# A minibinder against a RelE/ParE family toxin

## The covered surface

The binder covers a patch of strands and loops on a type II toxin-antitoxin system RelE/ParE family toxin from an Acidimicrobiia bacterium. The patch is rich in arginine and histidine, with aromatic side chains among them. All structures and binding effects described here are computed, not measured.

Target sequence: MMPRRRDRVAPPPRKGGWDCRYASNAAANSWGQFGASVPNNIRSAWELITADPRNRSKRQHPLRGRFATATVNGIQLPQWQYEVTGGGRIWYCIDDDKKTIWVTAVHPGHPKATE

Starting binder, 94 residues: EEERERYDRLVEEGLEELAEEIGDNEAGLLYFEDAMVAFEYELDGDEFLNMSEEEQDEYLDEIIEEYGFYSPEDFTPEQLSIIRKKINEVFEAQ

The two are predicted to dock like this:
């Protein structure tokens, strides 16, 4: 698609950075809903994940066990978790061949026990 | 680095054993993974082992409430006890 007048300007890719795409329509919808509620936090997560998807911290780590991989476009890829504020989680796969991060799920946090 | 690889291996083994006991509760398996990551950054395993069972239960309840991904209704008291026991076994093996 060619950009048009009044389109949102797409940021250029960072040197050495990863492309970021949705693995499914469900992931895209969840990302959009979560991003609307915590836009600054999801933007920071996107920047950190695309800059270094294998960084380890208290918020970012590979998943293990039955969650350790997911299938994206017929290919089984390693799956990681990034914790966003309030217990929300981004699950993503790392595709080295395409230098692409595939968002497989966005899980919002649970409301505290007030409900 | 070798300590991280050893820790990762012990956690992976613990997760496999836990899956045999509570495998129908995926929230419990994810909680174990999250807690073991938190311990890497927030609490020495020896400190956890030196807590009484009541203190350990209170600490794990605080983790459940702090992260917001879990609620108390995701776990039975029996499942939390199994998870606590597994965490102790990982640290005892370390």
């Amino acid at each position: 698609m060619m950009p048009r007048r009044r389109d949102r300007v797409a940021p250029p890719p960072r040197k050495g950075g990863w492309d970021c795409r949705y693995a499914s329509n469900a992931a895209a919808n969840s990302w959009g809903q979560f991003g609307a509620s915590v836009p600054n936090n999801i933007r920071s997560a996107w920047e950190l994940i695309t800059a270094d998807p294998r960084n380890r911290s208290k918020r970012q780590h590979p998943l293990r066990g039955r969650f350790a991989t997911a299938t994206v476009n017929g290919i089984q890829l390693p799956q990681w978790q990034y914790e966003v504020t309030g217990g929300g989680r981004i699950w993503y796969c790392i595709d080295d061949d395409k230098k692409t991060i595939w968002v497989t799920a966005v899980h919002p946090g649970h409301p505290k026990a007030t409900e | 680095e070798e300590e991280r690889e050893r820790y990762d291996r012990l956690v992976e083994e613990g997760l496999e054993e836990l899956a045999e006991e509570i495998g129908d509760n995926e929230a419990g398996l994810l909680y174990f993974e999250d807690a073991m990551v938190a311990f890497e950054y927030e609490l020495d395993g020896d400190e956890f082992l030196n807590m009484s069972e009541e203190e350990q239960d209170e600490y794990l309840d605080e983790i459940i409430e702090e992260y917001g991904f879990y609620s108390p209704e995701d776990f039975t008291p029996e499942q939390l006890s199994i998870i606590r026991k597994k965490i102790n076994e990982v640290f005892e093996a370390q």

The binder's first two helices lie against target residues R56 to F67, and helix 2 also reaches Q81, R89 and W91. Helix 4 and the following loop meet E83, G87, R89, H107 and H110. Mutated positions always belong to the binder. Each candidate is made from the best design so far and compared with it, and mutations are carried forward only where stated.

## Helices 1, 2 and 4

The first candidate changes A to N at position 38 and Y to I at position 67. A38 has no steady contact, while Y67 packs on target E83 and forms a backbone hydrogen bond with G87. The variant is predicted to gain affinity, and both mutations are kept. N38 only grazes target K58, and I67 lightly brushes E83, G86, G87 and R89, so the contacts do not explain the gain.

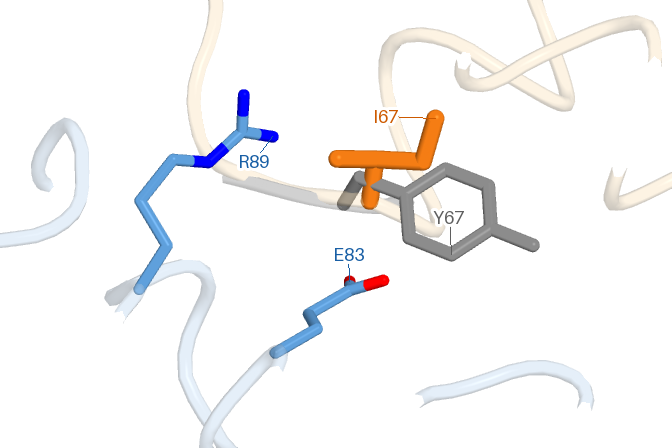
Y to I at position 67 beside target E83 and R89, with the old side chain gray, the new one orange and target residues blue. In every panel, a dashed line is a polar contact in that particular model; the discussion ignores those that don't recur across predictions.

The next combines G to K at position 23, D to Y at position 34 and I to L at position 67. The G23 backbone hydrogen-bonds to target R66, D34 bonds to Q81 and pairs with R89, and I67 makes only light contact. Predicted affinity falls sharply, and no reliable bound arrangement emerges. Losing the acid opposite R89 is a plausible cause, though the other mutations may contribute.

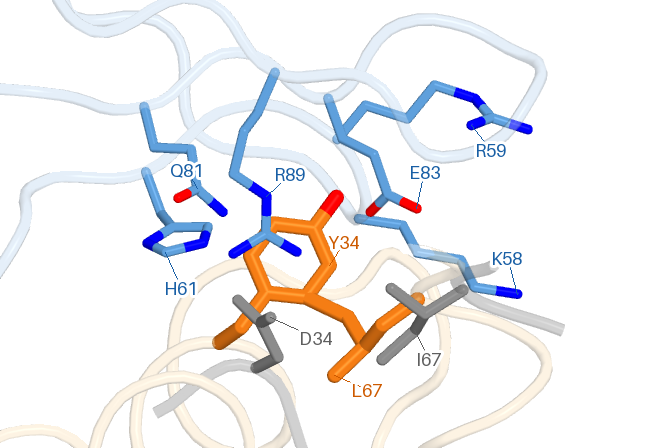
D to Y at position 34 and I to L at position 67, overlaid on the earlier pose near target Q81, E83 and R89.

D to E at position 8 lengthens a side chain that forms salt bridges with target R56 and R64. This change leaves predicted affinity essentially unaltered. E8 retains the R56 bridge and packs on R64, while binder F69 gains a backbone bond with H110. Either acid apparently suits these arginines, and D8 stays.

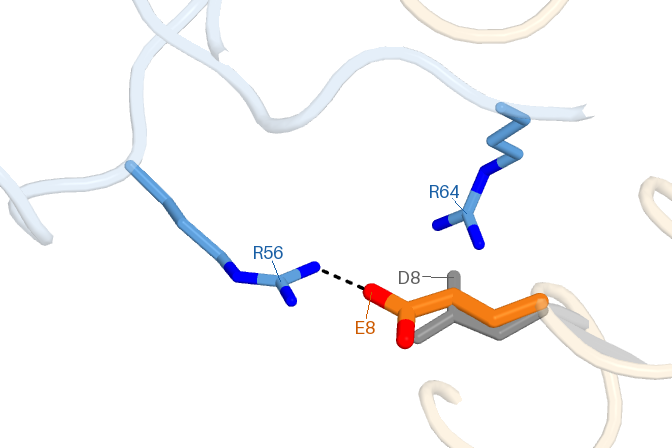
D to E at position 8, with target R56 and R64.

Another candidate changes E to A at position 12, Y to K at position 41 and F to M at position 69. E12 pairs with target R64, Y41 packs on S57 and K58 and bonds to the R56 backbone, and F69 rests on G87, R89 and H107. As a result, predicted affinity drops greatly, with no dependable pose. Separate parts of the interface are disturbed at once, and K41 may repel K58, so no single cause can be assigned.

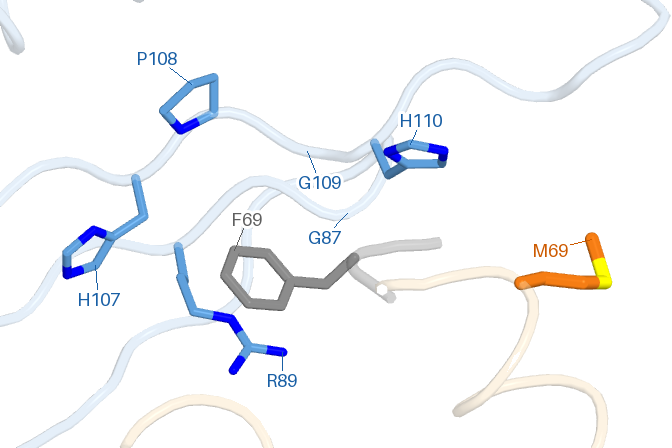
F to M at position 69, overlaid on the earlier pose near target G87, R89 and H107.

## Around target K58, H61 and R64

E to M at position 66 replaces a salt-bridge partner of target K58. The modelled complex seems just as tightly bound, and E66 remains. M66 makes no steady contact, which suggests that this bridge adds little, perhaps because binder E42 also pairs with K58.

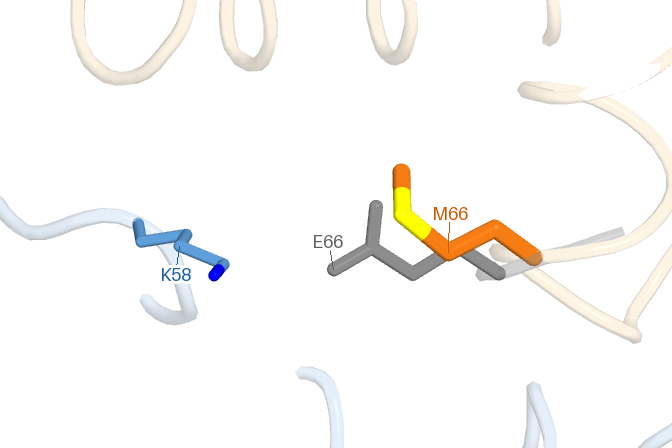
E to M at position 66, with target K58.

E to D at position 33 comes with V to T at position 37. E33 packs on target R64 and hydrogen-bonds to its backbone, and V37 packs on K58 and H61. Here predicted binding worsens greatly, and the binder cannot be placed with confidence. Aspartate may be too short to reach the backbone, or threonine too polar for the valine's site.

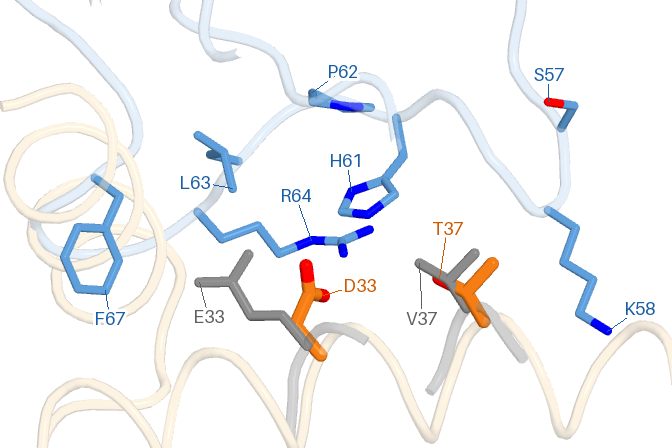
E to D at position 33 and V to T at position 37, overlaid on the earlier pose near target K58, H61 and R64.

V to I at position 37 is paired with E to L at position 42. V37 sits against target K58 and H61, while E42 packs on K58 and pairs with its charge. The variant is expected to lose much of its affinity, and its pose is uncertain. The larger isoleucine may crowd the site, and leucine cannot form the salt bridge; these effects are not separated.

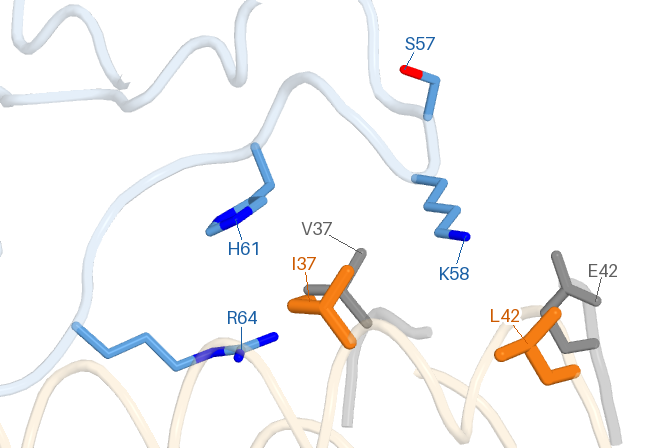
V to I at position 37 and E to L at position 42, with target S57, K58, H61 and R64.

E to Q at position 33 exchanges an acid for an amide where the binder meets the side chain and backbone of target R64. Predicted affinity rises greatly, and Q33 is carried forward. It preserves both the hydrogen bond and the packing, while nearby contact with R64 shifts from binder V11 to D8. A neutral amide probably costs less to withdraw from water than a carboxylate that forms no salt bridge, yet it has the same reach.

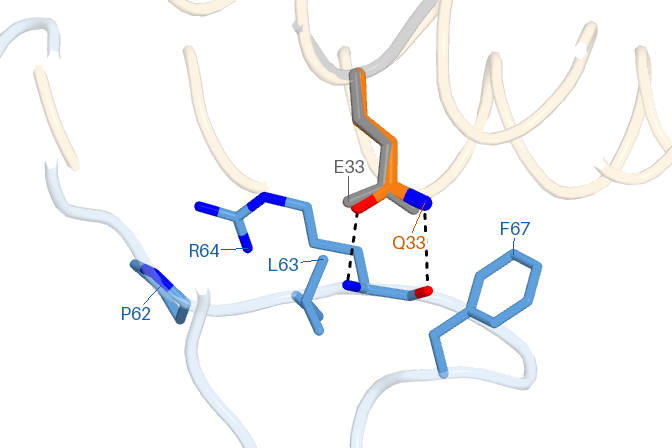
E to Q at position 33, with target P62, L63, R64 and F67.

## The loop after helix 4, and helix 1

Y to R at position 70 replaces a residue that hydrogen-bonds to target R89. This change decreases predicted affinity. R70 merely brushes H110, and binder F69 loses its backbone bond to that histidine. The lost bond to R89 is a likely cause, possibly compounded by charge repulsion.

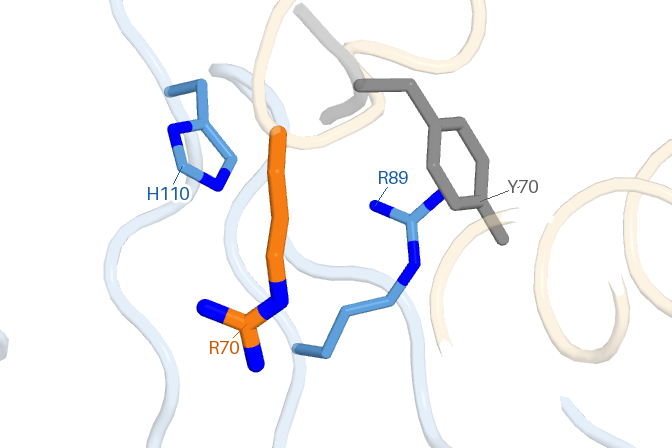
Y to R at position 70, with target R89 and H110.

D to S at position 8 accompanies L to F at position 15. D8 pairs with target R56 and R64, and both old residues pack on R64. As a result, computed affinity decreases greatly. S8 hydrogen-bonds to R64 and F15 spreads over R64, G65 and F67, but the salt bridges at position 8 disappear, as does packing by binder R4 and E12. The broader aromatic contact may fail to repay the lost charge, or may itself displace the helix.

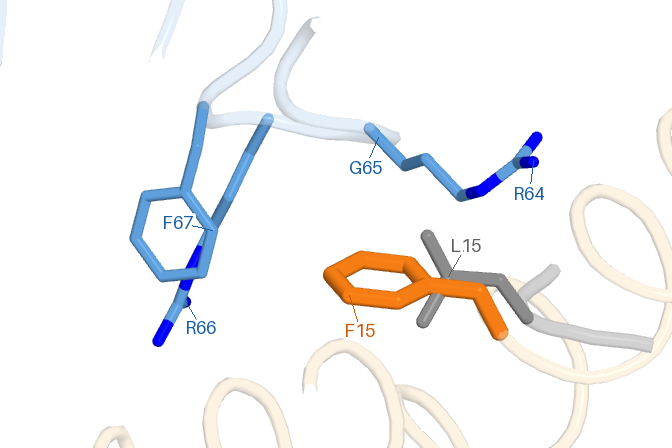
L to F at position 15, with target R64, G65, R66 and F67.

The next candidate changes E to D at position 12, D to E at position 44 and D to K at position 46. E12 packs on and pairs with target R64; the others have no steady contact. The modelled complex seems more tightly bound, and all three mutations are kept. D12 retains the bridge without the packing, E44 and K46 make no lasting contact, and binder F69 loses its backbone bond to H110. Nothing in these contacts accounts for the gain.

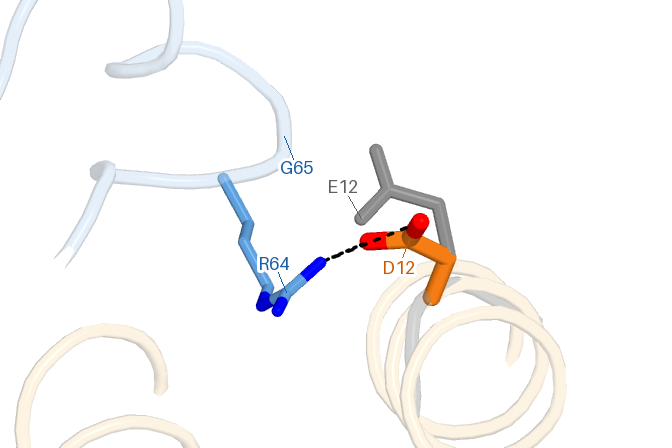
E to D at position 12, with target R64 and G65.

D to M at position 74 alters a loop residue with no steady target contact. Predicted binding becomes much worse. M74 makes no steady contact either, but binder F69 leaves target R89 and H107 for A113, and S71 loses H110. The aspartate may help hold this loop in its binding shape.

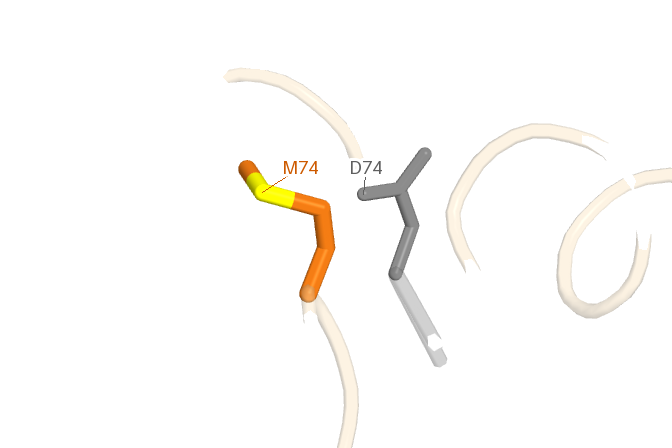
D to M at position 74, with the old binder overlaid on the new pose and no target residue near enough to draw.

## Helix 2 and its flanks

Q to F at position 33 replaces the amide that packs on target R64 and bonds to its backbone. The variant is predicted to lose affinity by a large margin. F33 packs on H61, L63 and R64 but cannot make that hydrogen bond. Binder L29 and N38 gain contacts, while G23 and S71 lose theirs. The site seems to favor a polar group of the proper reach over hydrophobic bulk.

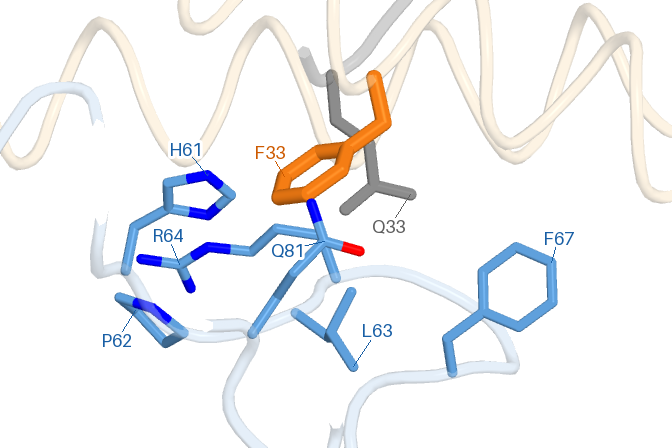
Q to F at position 33, with target H61, L63 and R64.

E to A at position 26 is combined with D to E at position 34. E26 packs on target F67, and D34 engages Q81 and R89. Predicted affinity goes down. A26 only skims R66 and F67, whereas E34 keeps the aspartate's partners. Binder D24 gains a bridge to R66, but G23 loses R66, V37 loses K58 and S71 loses H110. Reduced packing or a longer acid could have shifted helix 2.

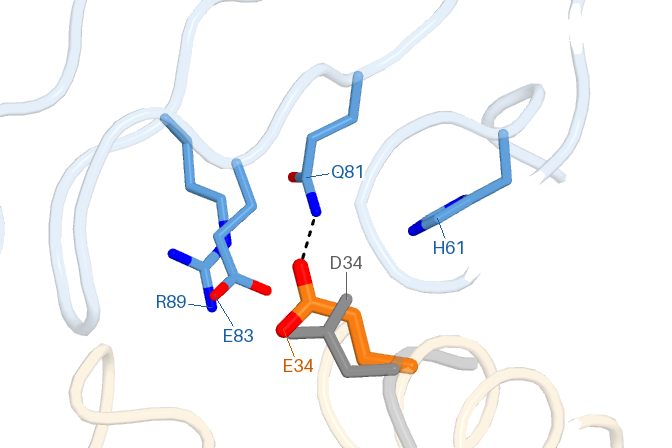
D to E at position 34, with target H61, Q81, E83 and R89.

A further candidate changes R to E at position 4, Y to D at position 41 and E to P at position 42. R4 lies against the like-charged target R56, Y41 packs on S57 and K58 and bonds to the S57 backbone, and E42 pairs with K58. Together these changes decrease predicted affinity. E4 bridges to R56, and binder V11 and E40 gain packing, but D41 and P42 make no steady contact. Their lost contacts probably outweigh the improved charge match, and proline may also distort the helix.

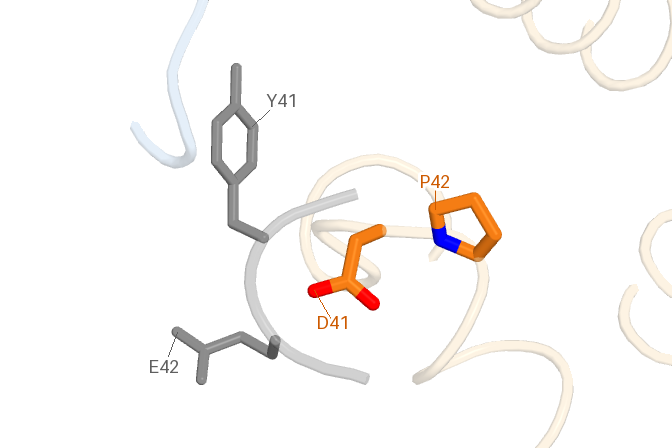
Y to D at position 41 and E to P at position 42, with the old binder overlaid on the new pose and no target residue near enough to draw.

D to W at position 8 comes with Y to H at position 70. D8 pairs with target R56 and R64, and Y70 bonds to R89. As a result, computed affinity decreases. W8 only packs on R64 and H70 just grazes H110, although binder D24 gains a bridge to R66. Both substitutions give up polar contacts with arginines, and either could explain the loss.

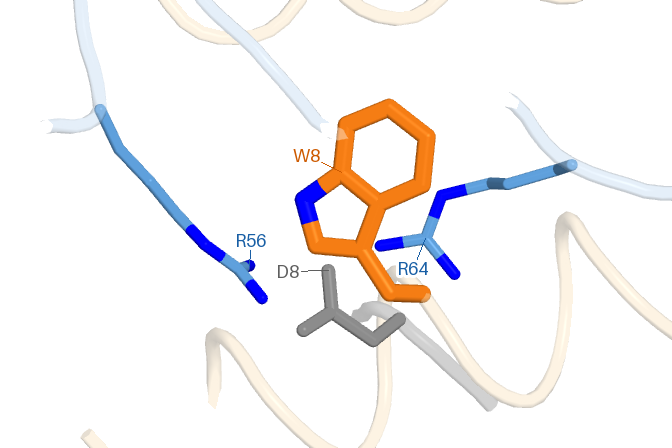
D to W at position 8, with target R56 and R64.

## What the target favors

The best design overall carries D12, Q33, N38, E44, K46 and I67. It is predicted to bind far better than the start, with a confidently modelled interface.

Final binder: EEERERYDRLVDEGLEELAEEIGDNEAGLLYFQDAMVNFEYELEGKEFLNMSEEEQDEYLDEIIEEIGFYSPEDFTPEQLSIIRKKINEVFEAQ

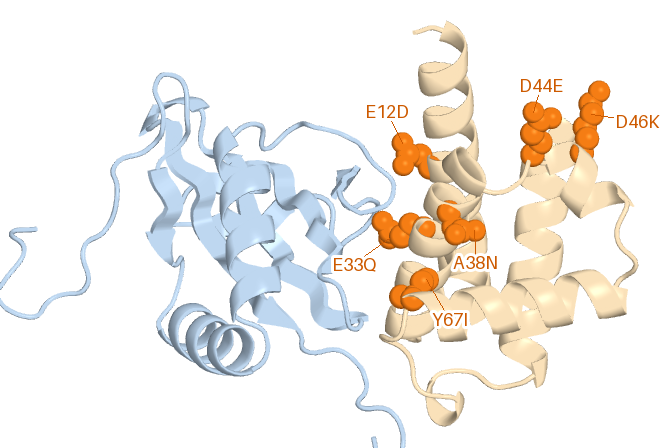
The final complex, with the target pale blue, the binder pale orange and side chains that differ from the start as orange spheres.

The predictions favor acids facing the target's basic residues: binder positions 8 (aspartate or glutamate) and 12 around R56 and R64, 34 at R89, and 42 at K58. Position 33 is the clearest exception, where neutral glutamine against the R64 backbone is strongly preferred to glutamate or phenylalanine. The bridge from position 66 appears dispensable.

The favored packing comes from binder L15 on R64, E26 and L30 on F67, V37 on K58 and H61, and Y41 on S57 and K58. Most of these preferences, like those for the acids, rest on combined mutations or on contacts alone and remain tentative. In the loop after helix 4, the predictions favor F69 against R89 and H107, Y70 bonding to R89, and D74 despite its lack of target contact. They argue against trading polar contacts for bulk, placing arginine at position 70, or assuming that a residue off the interface is free to change.